How can an antibody hold a surface where greasy and charged side chains lie so close together? The target, a putative periplasmic or secreted lipoprotein from an unclassified Variovorax, offers strands bearing valine, leucine and threonine beside helical arginines and a glutamate. A binder has to cover the nonpolar patches without leaving charges buried and unpaired.

Target sequence: MNPDIQLRHDVFAQLNWDPAVNACDVDVRVTNGVVTLVGRVADEAQRAAAERAARRTEGLTTLLNGLTVRPAAVIAR

Starting antibody Fv: VH: QVQLQESGPGLVKPSETLSLTCAVSGYSVSDVLLSGWIRQPPGKGLEWIGSILFNGYTNYNPSLKSRVTISVDTSKNQFSLKLSSVTAADTAVYYCAGLTDDDVSLNNWGQGTLVTVSS VL: QSVLTQPPSVSAAPGQKVTISCSGSSSIIEGYPVSWYQQLPGTAPKRLIYDNNKRPSGIPDRFSGSKSGTSATLGITGLQTGDEADYYCGTLETSPSWVFGGGTKLEIK

The predicted pose of the binder on its target:
Amino acid sequence: MNPDIQLRHDVFAQLNWDPAVNACDVDVRVTNGVVTLVGRVADEAQRAAAERAARRTEGLTTLLNGLTVRPAAVIAR
Amino acid sequence: QVQLQESGPGLVKPSETLSLTCAVSGYSVSDVLLSGWIRQPPGKGLEWIGSILFNGYTNYNPSLKSRVTISVDTSKNQFSLKLSSVTAADTAVYYCAGLTDDDVSLNNWGQGTLVTVSS
Amino acid sequence: QSVLTQPPSVSAAPGQKVTISCSGSSSIIEGYPVSWYQQLPGTAPKRLIYDNNKRPSGIPDRFSGSKSGTSATLGITGLQTGDEADYYCGTLETSPSWVFGGGTKLEIK
């Protein structure tokens, strides 16, 4: 069993279980035990919530939060 | 093998902008997960300045953040630091460091470059 | 002021054991992986310990790390005069940022 694949699965489980987190546009990359969150979230609160959820994962040590906040829509005129 | 090397002027005048580059060799800078700058005033401890993720997300030390810009130049395979409005308190050895996805035991730092802020 | 607190210095004789502490809030110490760095005089810091207790290749097993509650600890056994250096703890925080302790000077007497 590849430990990175298991860790990725376990991180996704934490993101999906937490009702405070909208993980719809969140992906998880894991390489050599380093977990990276990528994708987009609605605001900084969601970005922080996703990180807190991911950190509850057993066996997680290094986490890089690469999530970006979707730019506010600007309606011209 | 990833290697990092700082470069830039060793002397900067007060009120000017300190500007350093970190040349990355053995690896594409666009694949570096986290690129960062740390400094150490002579005889003192390590101070993190800031970092930039592979996707451009920056995070800066709150005590410095109004004066710091970190950026990546993929065409030159480098990342950089600009620290504006320097004073003698900014005199330090400046280190660059990076985390790559093929060497998670990494965090070879550059060898460091002394920058002196003086008239 | 450093979020992570280390004693300014420790000392011991060659062959003995020392520990160096790194204190912080439980949310930081328990929430983030702790690394330890050795800085020999005149050189760049070198990573001794990552992920709380793991050694990079080439670091001898007389260097060890642990953490509990609000404290992380670097242990060094079989002290040699070449171990005289400054030692720093560090963590990654919520953002991709890095926090260092104030450093501990190890004197071999």

Numbering is sequential along each chain. All structures, and the effects of all edits, come from a prediction model and are not measured. Each design is compared with the parent sequence, the best so far.

## Design 1

Light-chain Tyr32 rests against target Arg55. What does Y32I do?

Prediction: It ranks worse, and the model finds no reliable binding arrangement. An aromatic face can stack on arginine, which branched isoleucine probably cannot imitate.

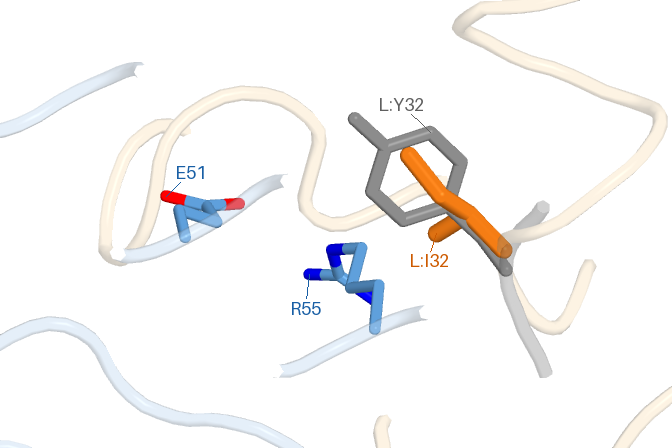
Light-chain Y32I with target Glu51 and Arg55, the old side chain gray, the new orange and the target blue. The close-ups each come from a single predicted structure, whose polar contacts are dashed; the text follows the consensus of the predictions, so the two can differ.

## Design 2

Heavy-chain Tyr57 lies against target Arg47 and hydrogen-bonds to it. How does Y57E fare?

Prediction: It scores below the parent, with its placement uncertain. Glutamate could pair with arginine, but that apparently does not make up for the ring.

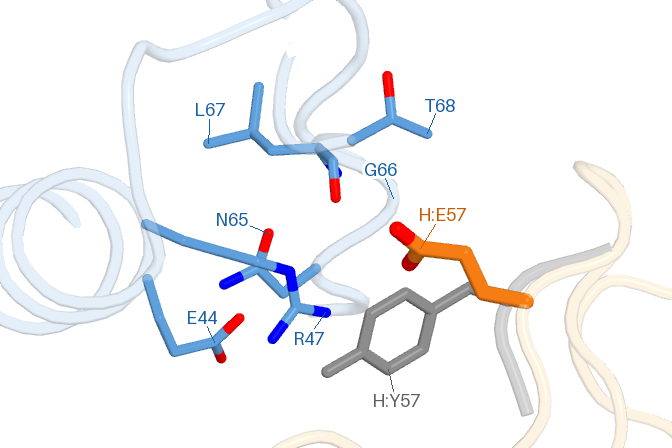
Heavy-chain Y57E, overlaid on the parent pose, with target Glu44, Arg47 and Asn65 to Thr68.

## Design 3

Light-chain Thr94 contacts target Glu51. What follows from T94D?

Prediction: It ranks far better and becomes the parent. Asp94 forms a salt bridge with target Arg55, contacts Glu51 and Leu63, and makes a backbone-to-backbone hydrogen bond with Asn65. The backbone of light-chain Ser95 also gains a hydrogen bond to target Arg47. These gains seem to outweigh the like charge of nearby Glu51.

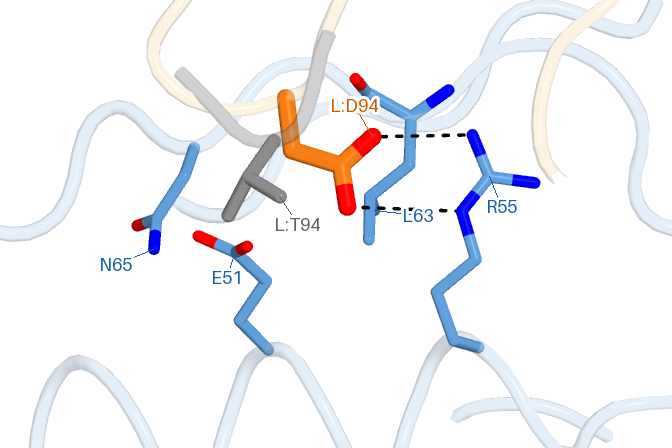
Light-chain T94D, the old binder overlaid on the new pose, with target Glu51, Arg55, Leu63 and Asn65.

## Design 4

Heavy-chain Tyr57 now touches target Gly66, Leu67 and Thr68 as well as Arg47. Does Y57W suit this spot?

Prediction: The edit is computed to be very unfavorable, leaving no dependable pose. Tryptophan is bulkier and lacks the hydroxyl, so being aromatic is probably not enough.

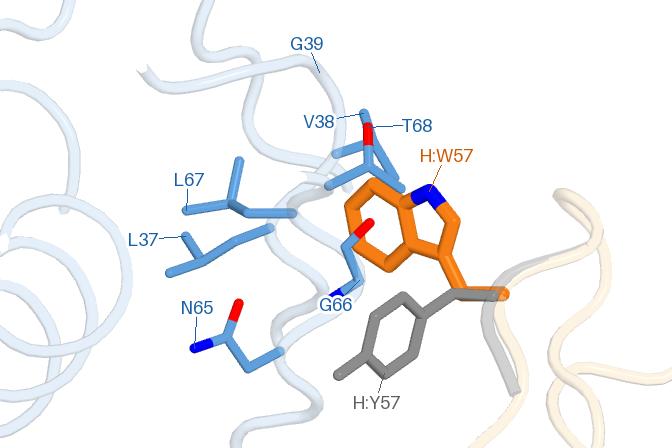
Heavy-chain Y57W, overlaid on the parent pose, with target Leu37 to Gly39 and Asn65 to Thr68.

## Design 5

Light-chain Glu93 only grazes target Leu63. What comes of shortening it with E93D?

Prediction: Binding is far less likely, by the model, which cannot settle on a complex. So faint a contact does not explain this, though a carboxylate nearer the backbone might disturb the loop.

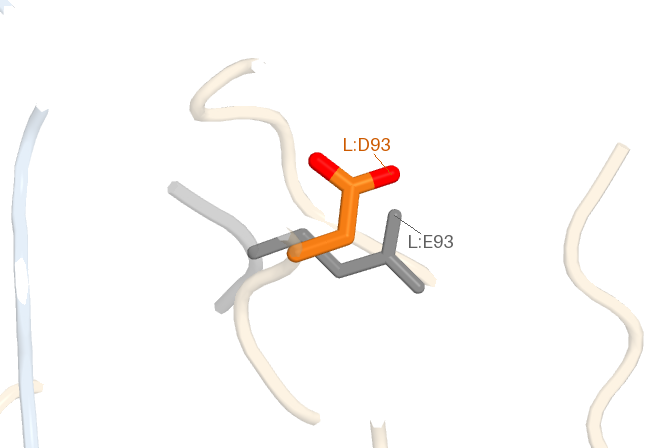
Light-chain E93D, overlaid on the parent pose, with no target residue close enough to draw.

## Design 6

Heavy-chain Val104 sits against target Val34. What is the effect of V104L?

Prediction: It is predicted to be severely damaging, and no convincing arrangement emerges. Leucine is also nonpolar but reaches farther, perhaps too far for this space.

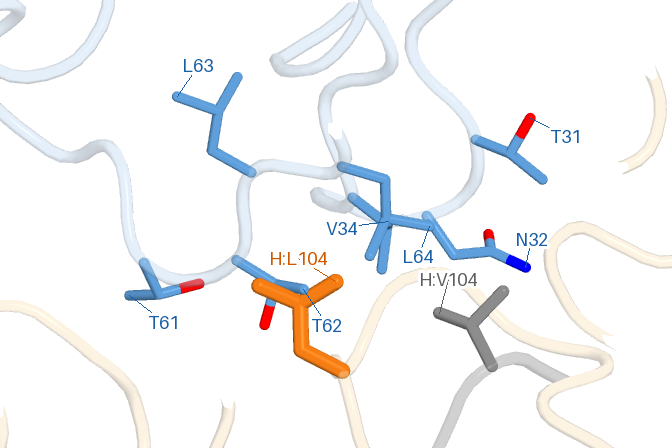
Heavy-chain V104L, overlaid on the parent pose, with target Thr31, Asn32, Val34 and Thr61 to Leu64.

## Design 7

Heavy-chain Phe54 covers target Arg29, Thr36 and Val38, while heavy-chain Tyr57 meets target Arg47 and Gly66 to Thr68. How does F54L/Y57N compare?

Prediction: The pair scores far below the parent, with no trustworthy pose. Losing both rings probably removes much packing, but this design cannot divide the cost between them.

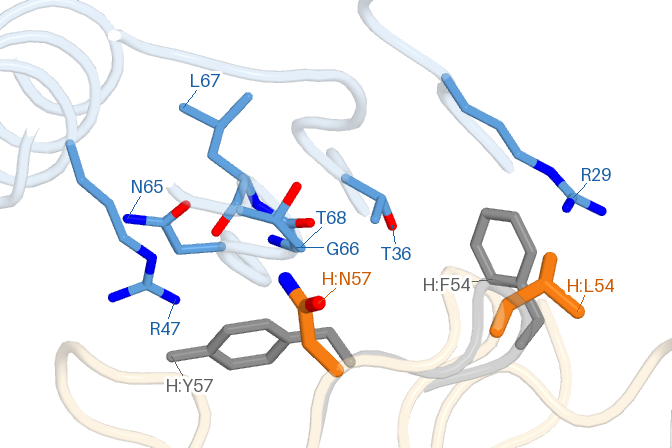
Heavy-chain F54L/Y57N, overlaid on the parent pose, with target Arg29, Thr36, Arg47 and Asn65 to Thr68.

## Design 8

Heavy-chain Tyr57 still bonds to target Arg47 and lies along the Gly66 to Thr68 loop. What about Y57D?

Prediction: It ranks far worse, and the binder's position becomes uncertain. Aspartate is probably too short to span both arginine and loop.

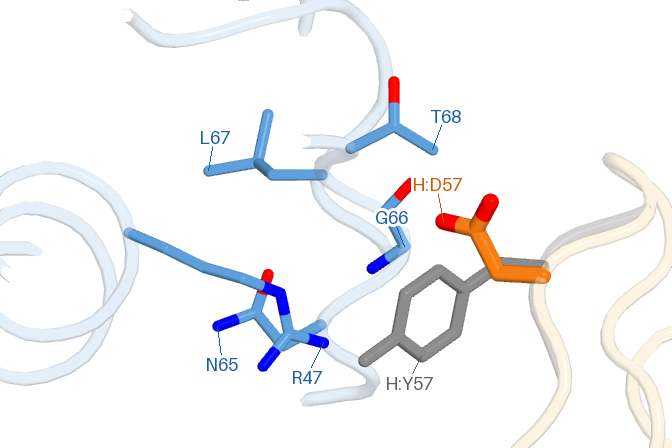
Heavy-chain Y57D, overlaid on the parent pose, with target Arg47 and Asn65 to Thr68.

## Design 9

Heavy-chain Asp101 forms a salt bridge with target Arg29 and touches Thr31, whereas heavy-chain Ser105 has no consistent contact. What does D101A/S105N do?

Prediction: The pair is computed to be favorable and is carried forward. Ala101 hydrogen-bonds through its backbone to target Asn32, and Asn105 makes no lasting contact. The salt bridge appears dispensable, perhaps because exposed ion pairs compete with water, but neither edit can be credited alone.

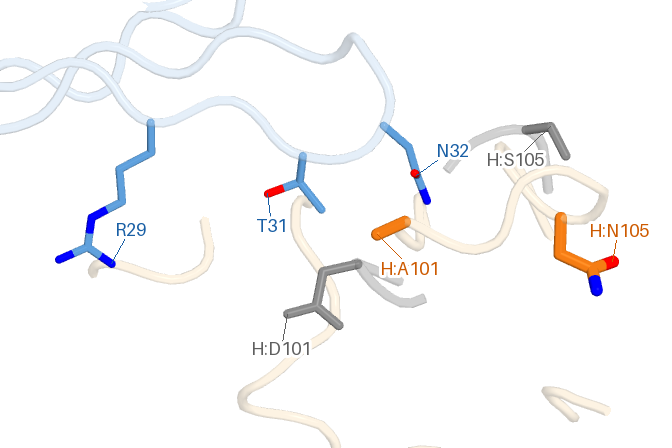
Heavy-chain D101A/S105N with target Arg29, Thr31 and Asn32.

## Design 10

In the new parent, heavy-chain Tyr57 bonds to target Arg47 and contacts Gly66 and Thr68. How does Y57D fare here?

Prediction: It again scores far below the parent, without a reliable pose. The need for tyrosine's shape seems to survive the changes in another loop.

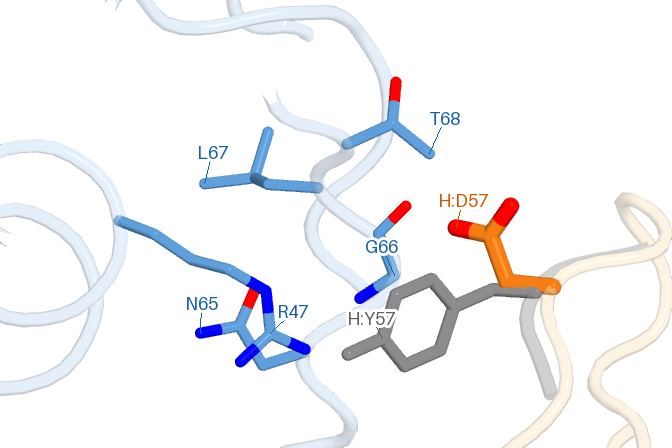
Heavy-chain Y57D, overlaid on the parent pose, with target Arg47 and Asn65 to Thr68.

## Design 11

Heavy-chain Asp102 brushes target Asn32. Does lengthening it with D102E matter?

Prediction: It ranks about level, so the parent stays. Glu102 is just as loosely engaged with target Asn32, suggesting that either acid faces mostly water.

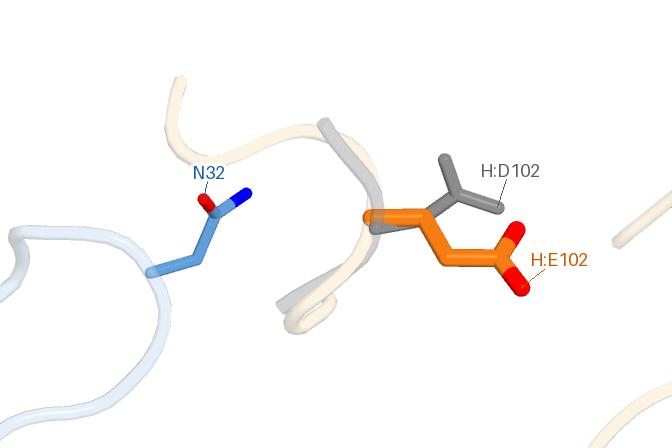
Heavy-chain D102E with target Asn32.

## Design 12

Heavy-chain Phe54 lies across target Arg29, Thr36 and Val38. What does F54L do alone?

Prediction: The edit is computed to be unfavorable. Leu54 keeps only a glancing contact with target Arg29, and heavy-chain Leu53 loses its packing on target Thr36. The flat ring probably covers these strands and supports its neighbor better than leucine does.

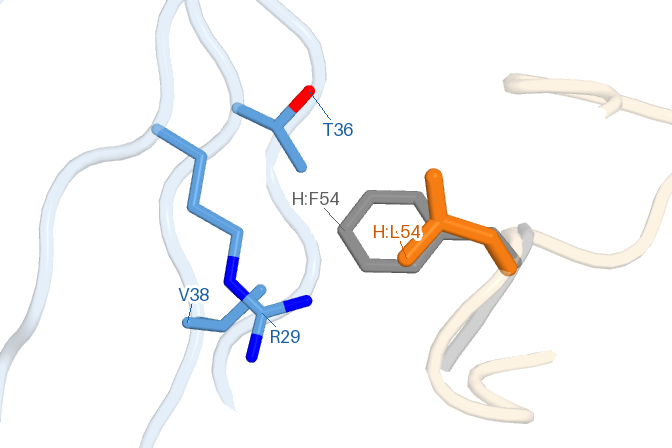
Heavy-chain F54L with target Arg29, Thr36 and Val38.

## Design 13

Heavy-chain Asp103 makes marginal contact with target Asn32. What changes with D103Y?

Prediction: The edit is predicted to be tolerated, with no real gain, and is not kept. Tyr103 finds no stable partner on the target, so its extra surface probably goes unused.

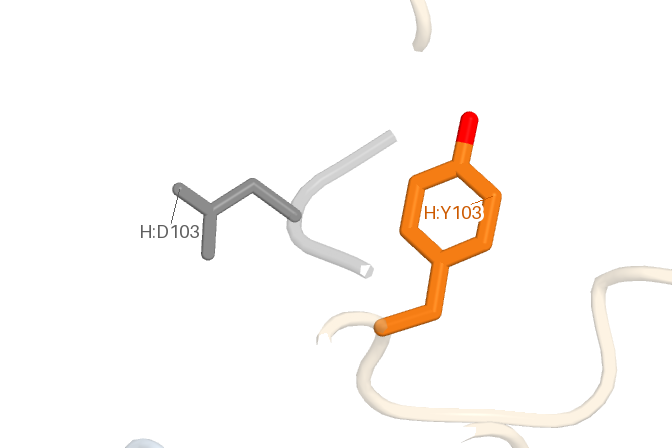
Heavy-chain D103Y, the old binder overlaid on the new pose, with no target residue close enough to draw.

## Design 14

Heavy-chain Leu53 nestles against target Thr36 and Leu64. How does L53H compare?

Prediction: By the model, it is far less likely to bind, and no clear pose remains. A rigid, polar imidazole probably fits this largely nonpolar patch poorly.

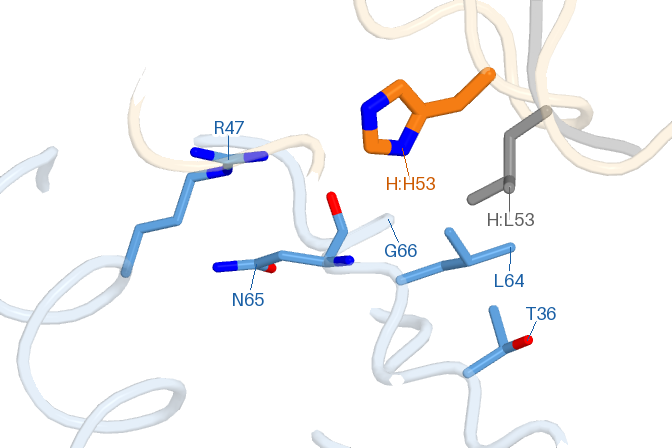
Heavy-chain L53H with target Thr36, Arg47 and Leu64 to Gly66.

## Design 15

Light-chain Glu93 remains at the fringe of target Leu63. What happens with E93L?

Prediction: It is predicted to be advantageous and joins the parent sequence. Leu93 also only grazes target Leu63, so contacts do not explain the gain. Since aspartate ranked far worse, this loop may favor an uncharged side chain beside light-chain Asp94.

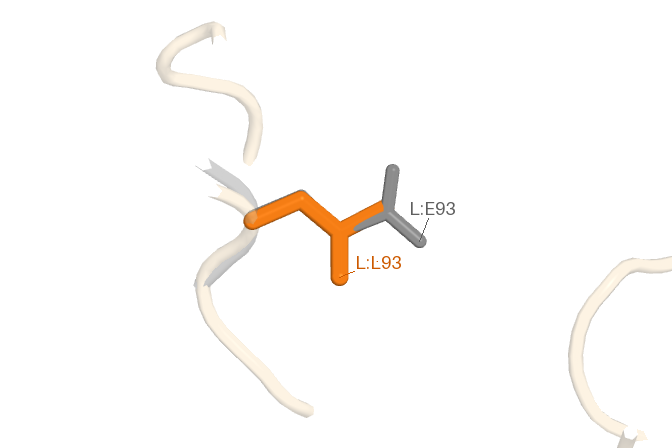
Light-chain E93L, with no target residue close enough to draw.

## Design 16

Heavy-chain Asn107 has no persistent contact with the target. Does adding charge with N107D matter?

Prediction: It scores about the same and is not retained. Asp107 also stays clear of the target, presumably leaving its charge without a partner there.

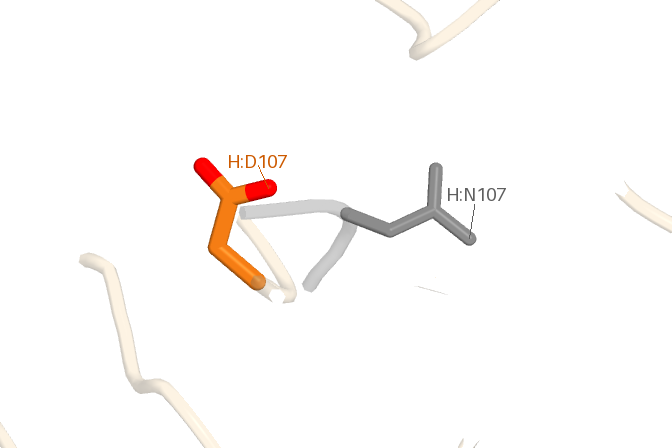
Heavy-chain N107D, with no target residue close enough to draw.

## Design 17

Heavy-chain Val104 still meets target Val34. What is the effect of V104P?

Prediction: The ranking is essentially unchanged, and valine stays. Pro104 contacts target Val34 and also Asn32. Taken with the leucine result, this suggests room for only a compact side chain.

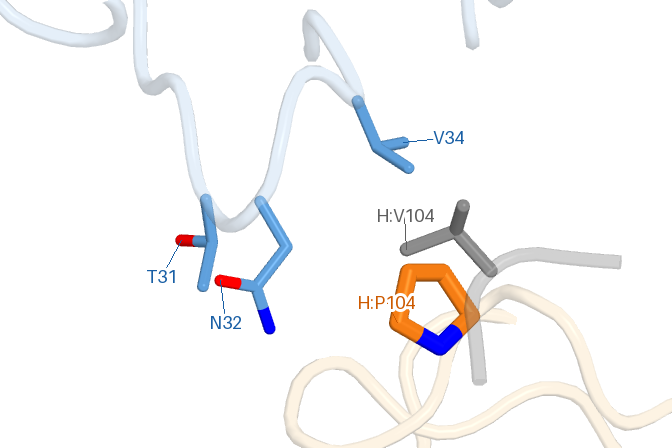
Heavy-chain V104P with target Thr31, Asn32 and Val34.

## What the target favors

Design 15 is the best overall, combining heavy-chain D101A/S105N with light-chain E93L/T94D. It ranks far better than the start, and the model is confident of its interface.

Final sequence: VH: QVQLQESGPGLVKPSETLSLTCAVSGYSVSDVLLSGWIRQPPGKGLEWIGSILFNGYTNYNPSLKSRVTISVDTSKNQFSLKLSSVTAADTAVYYCAGLTADDVNLNNWGQGTLVTVSS VL: QSVLTQPPSVSAAPGQKVTISCSGSSSIIEGYPVSWYQQLPGTAPKRLIYDNNKRPSGIPDRFSGSKSGTSATLGITGLQTGDEADYYCGTLLDSPSWVFGGGTKLEIK

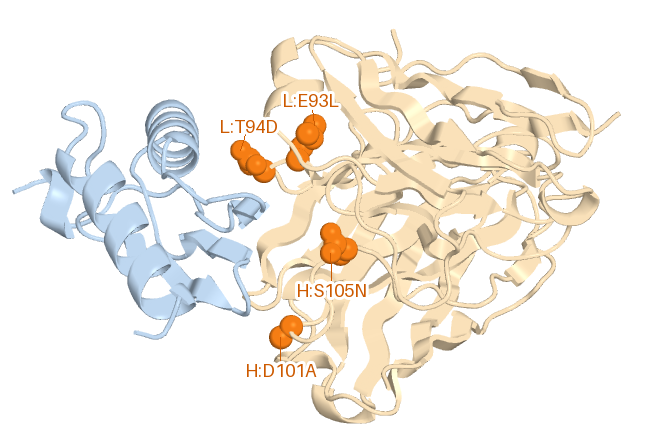
The final complex, target pale blue and binder pale orange, with side chains that differ from the start as orange spheres.

The predictions favor nonpolar cover for the target's strands: heavy-chain Leu53 on target Thr36 and Leu64, heavy-chain Phe54 across target Arg29, Thr36 and Val38, and a compact valine or proline at heavy-chain 104 against target Val34.

At the helical arginines, they favor tyrosine at heavy-chain 57 for target Arg47, and light-chain Tyr32 and Asp94 for target Arg55. That aspartate gives the largest computed gain, despite nearby target Glu51. Leucine is preferred at light-chain 93, and heavy-chain Ala101 and Asn105 are supported only as a pair. Heavy-chain 102, 103 and 107 accept the edits tried without benefit.

The predictions argue against trading the interface rings for aliphatic or acidic side chains, enlarging heavy-chain 57 or 104, or placing histidine at heavy-chain 53 or aspartate at light-chain 93. An acid near a target arginine appears useful only where it fits without displacing good packing.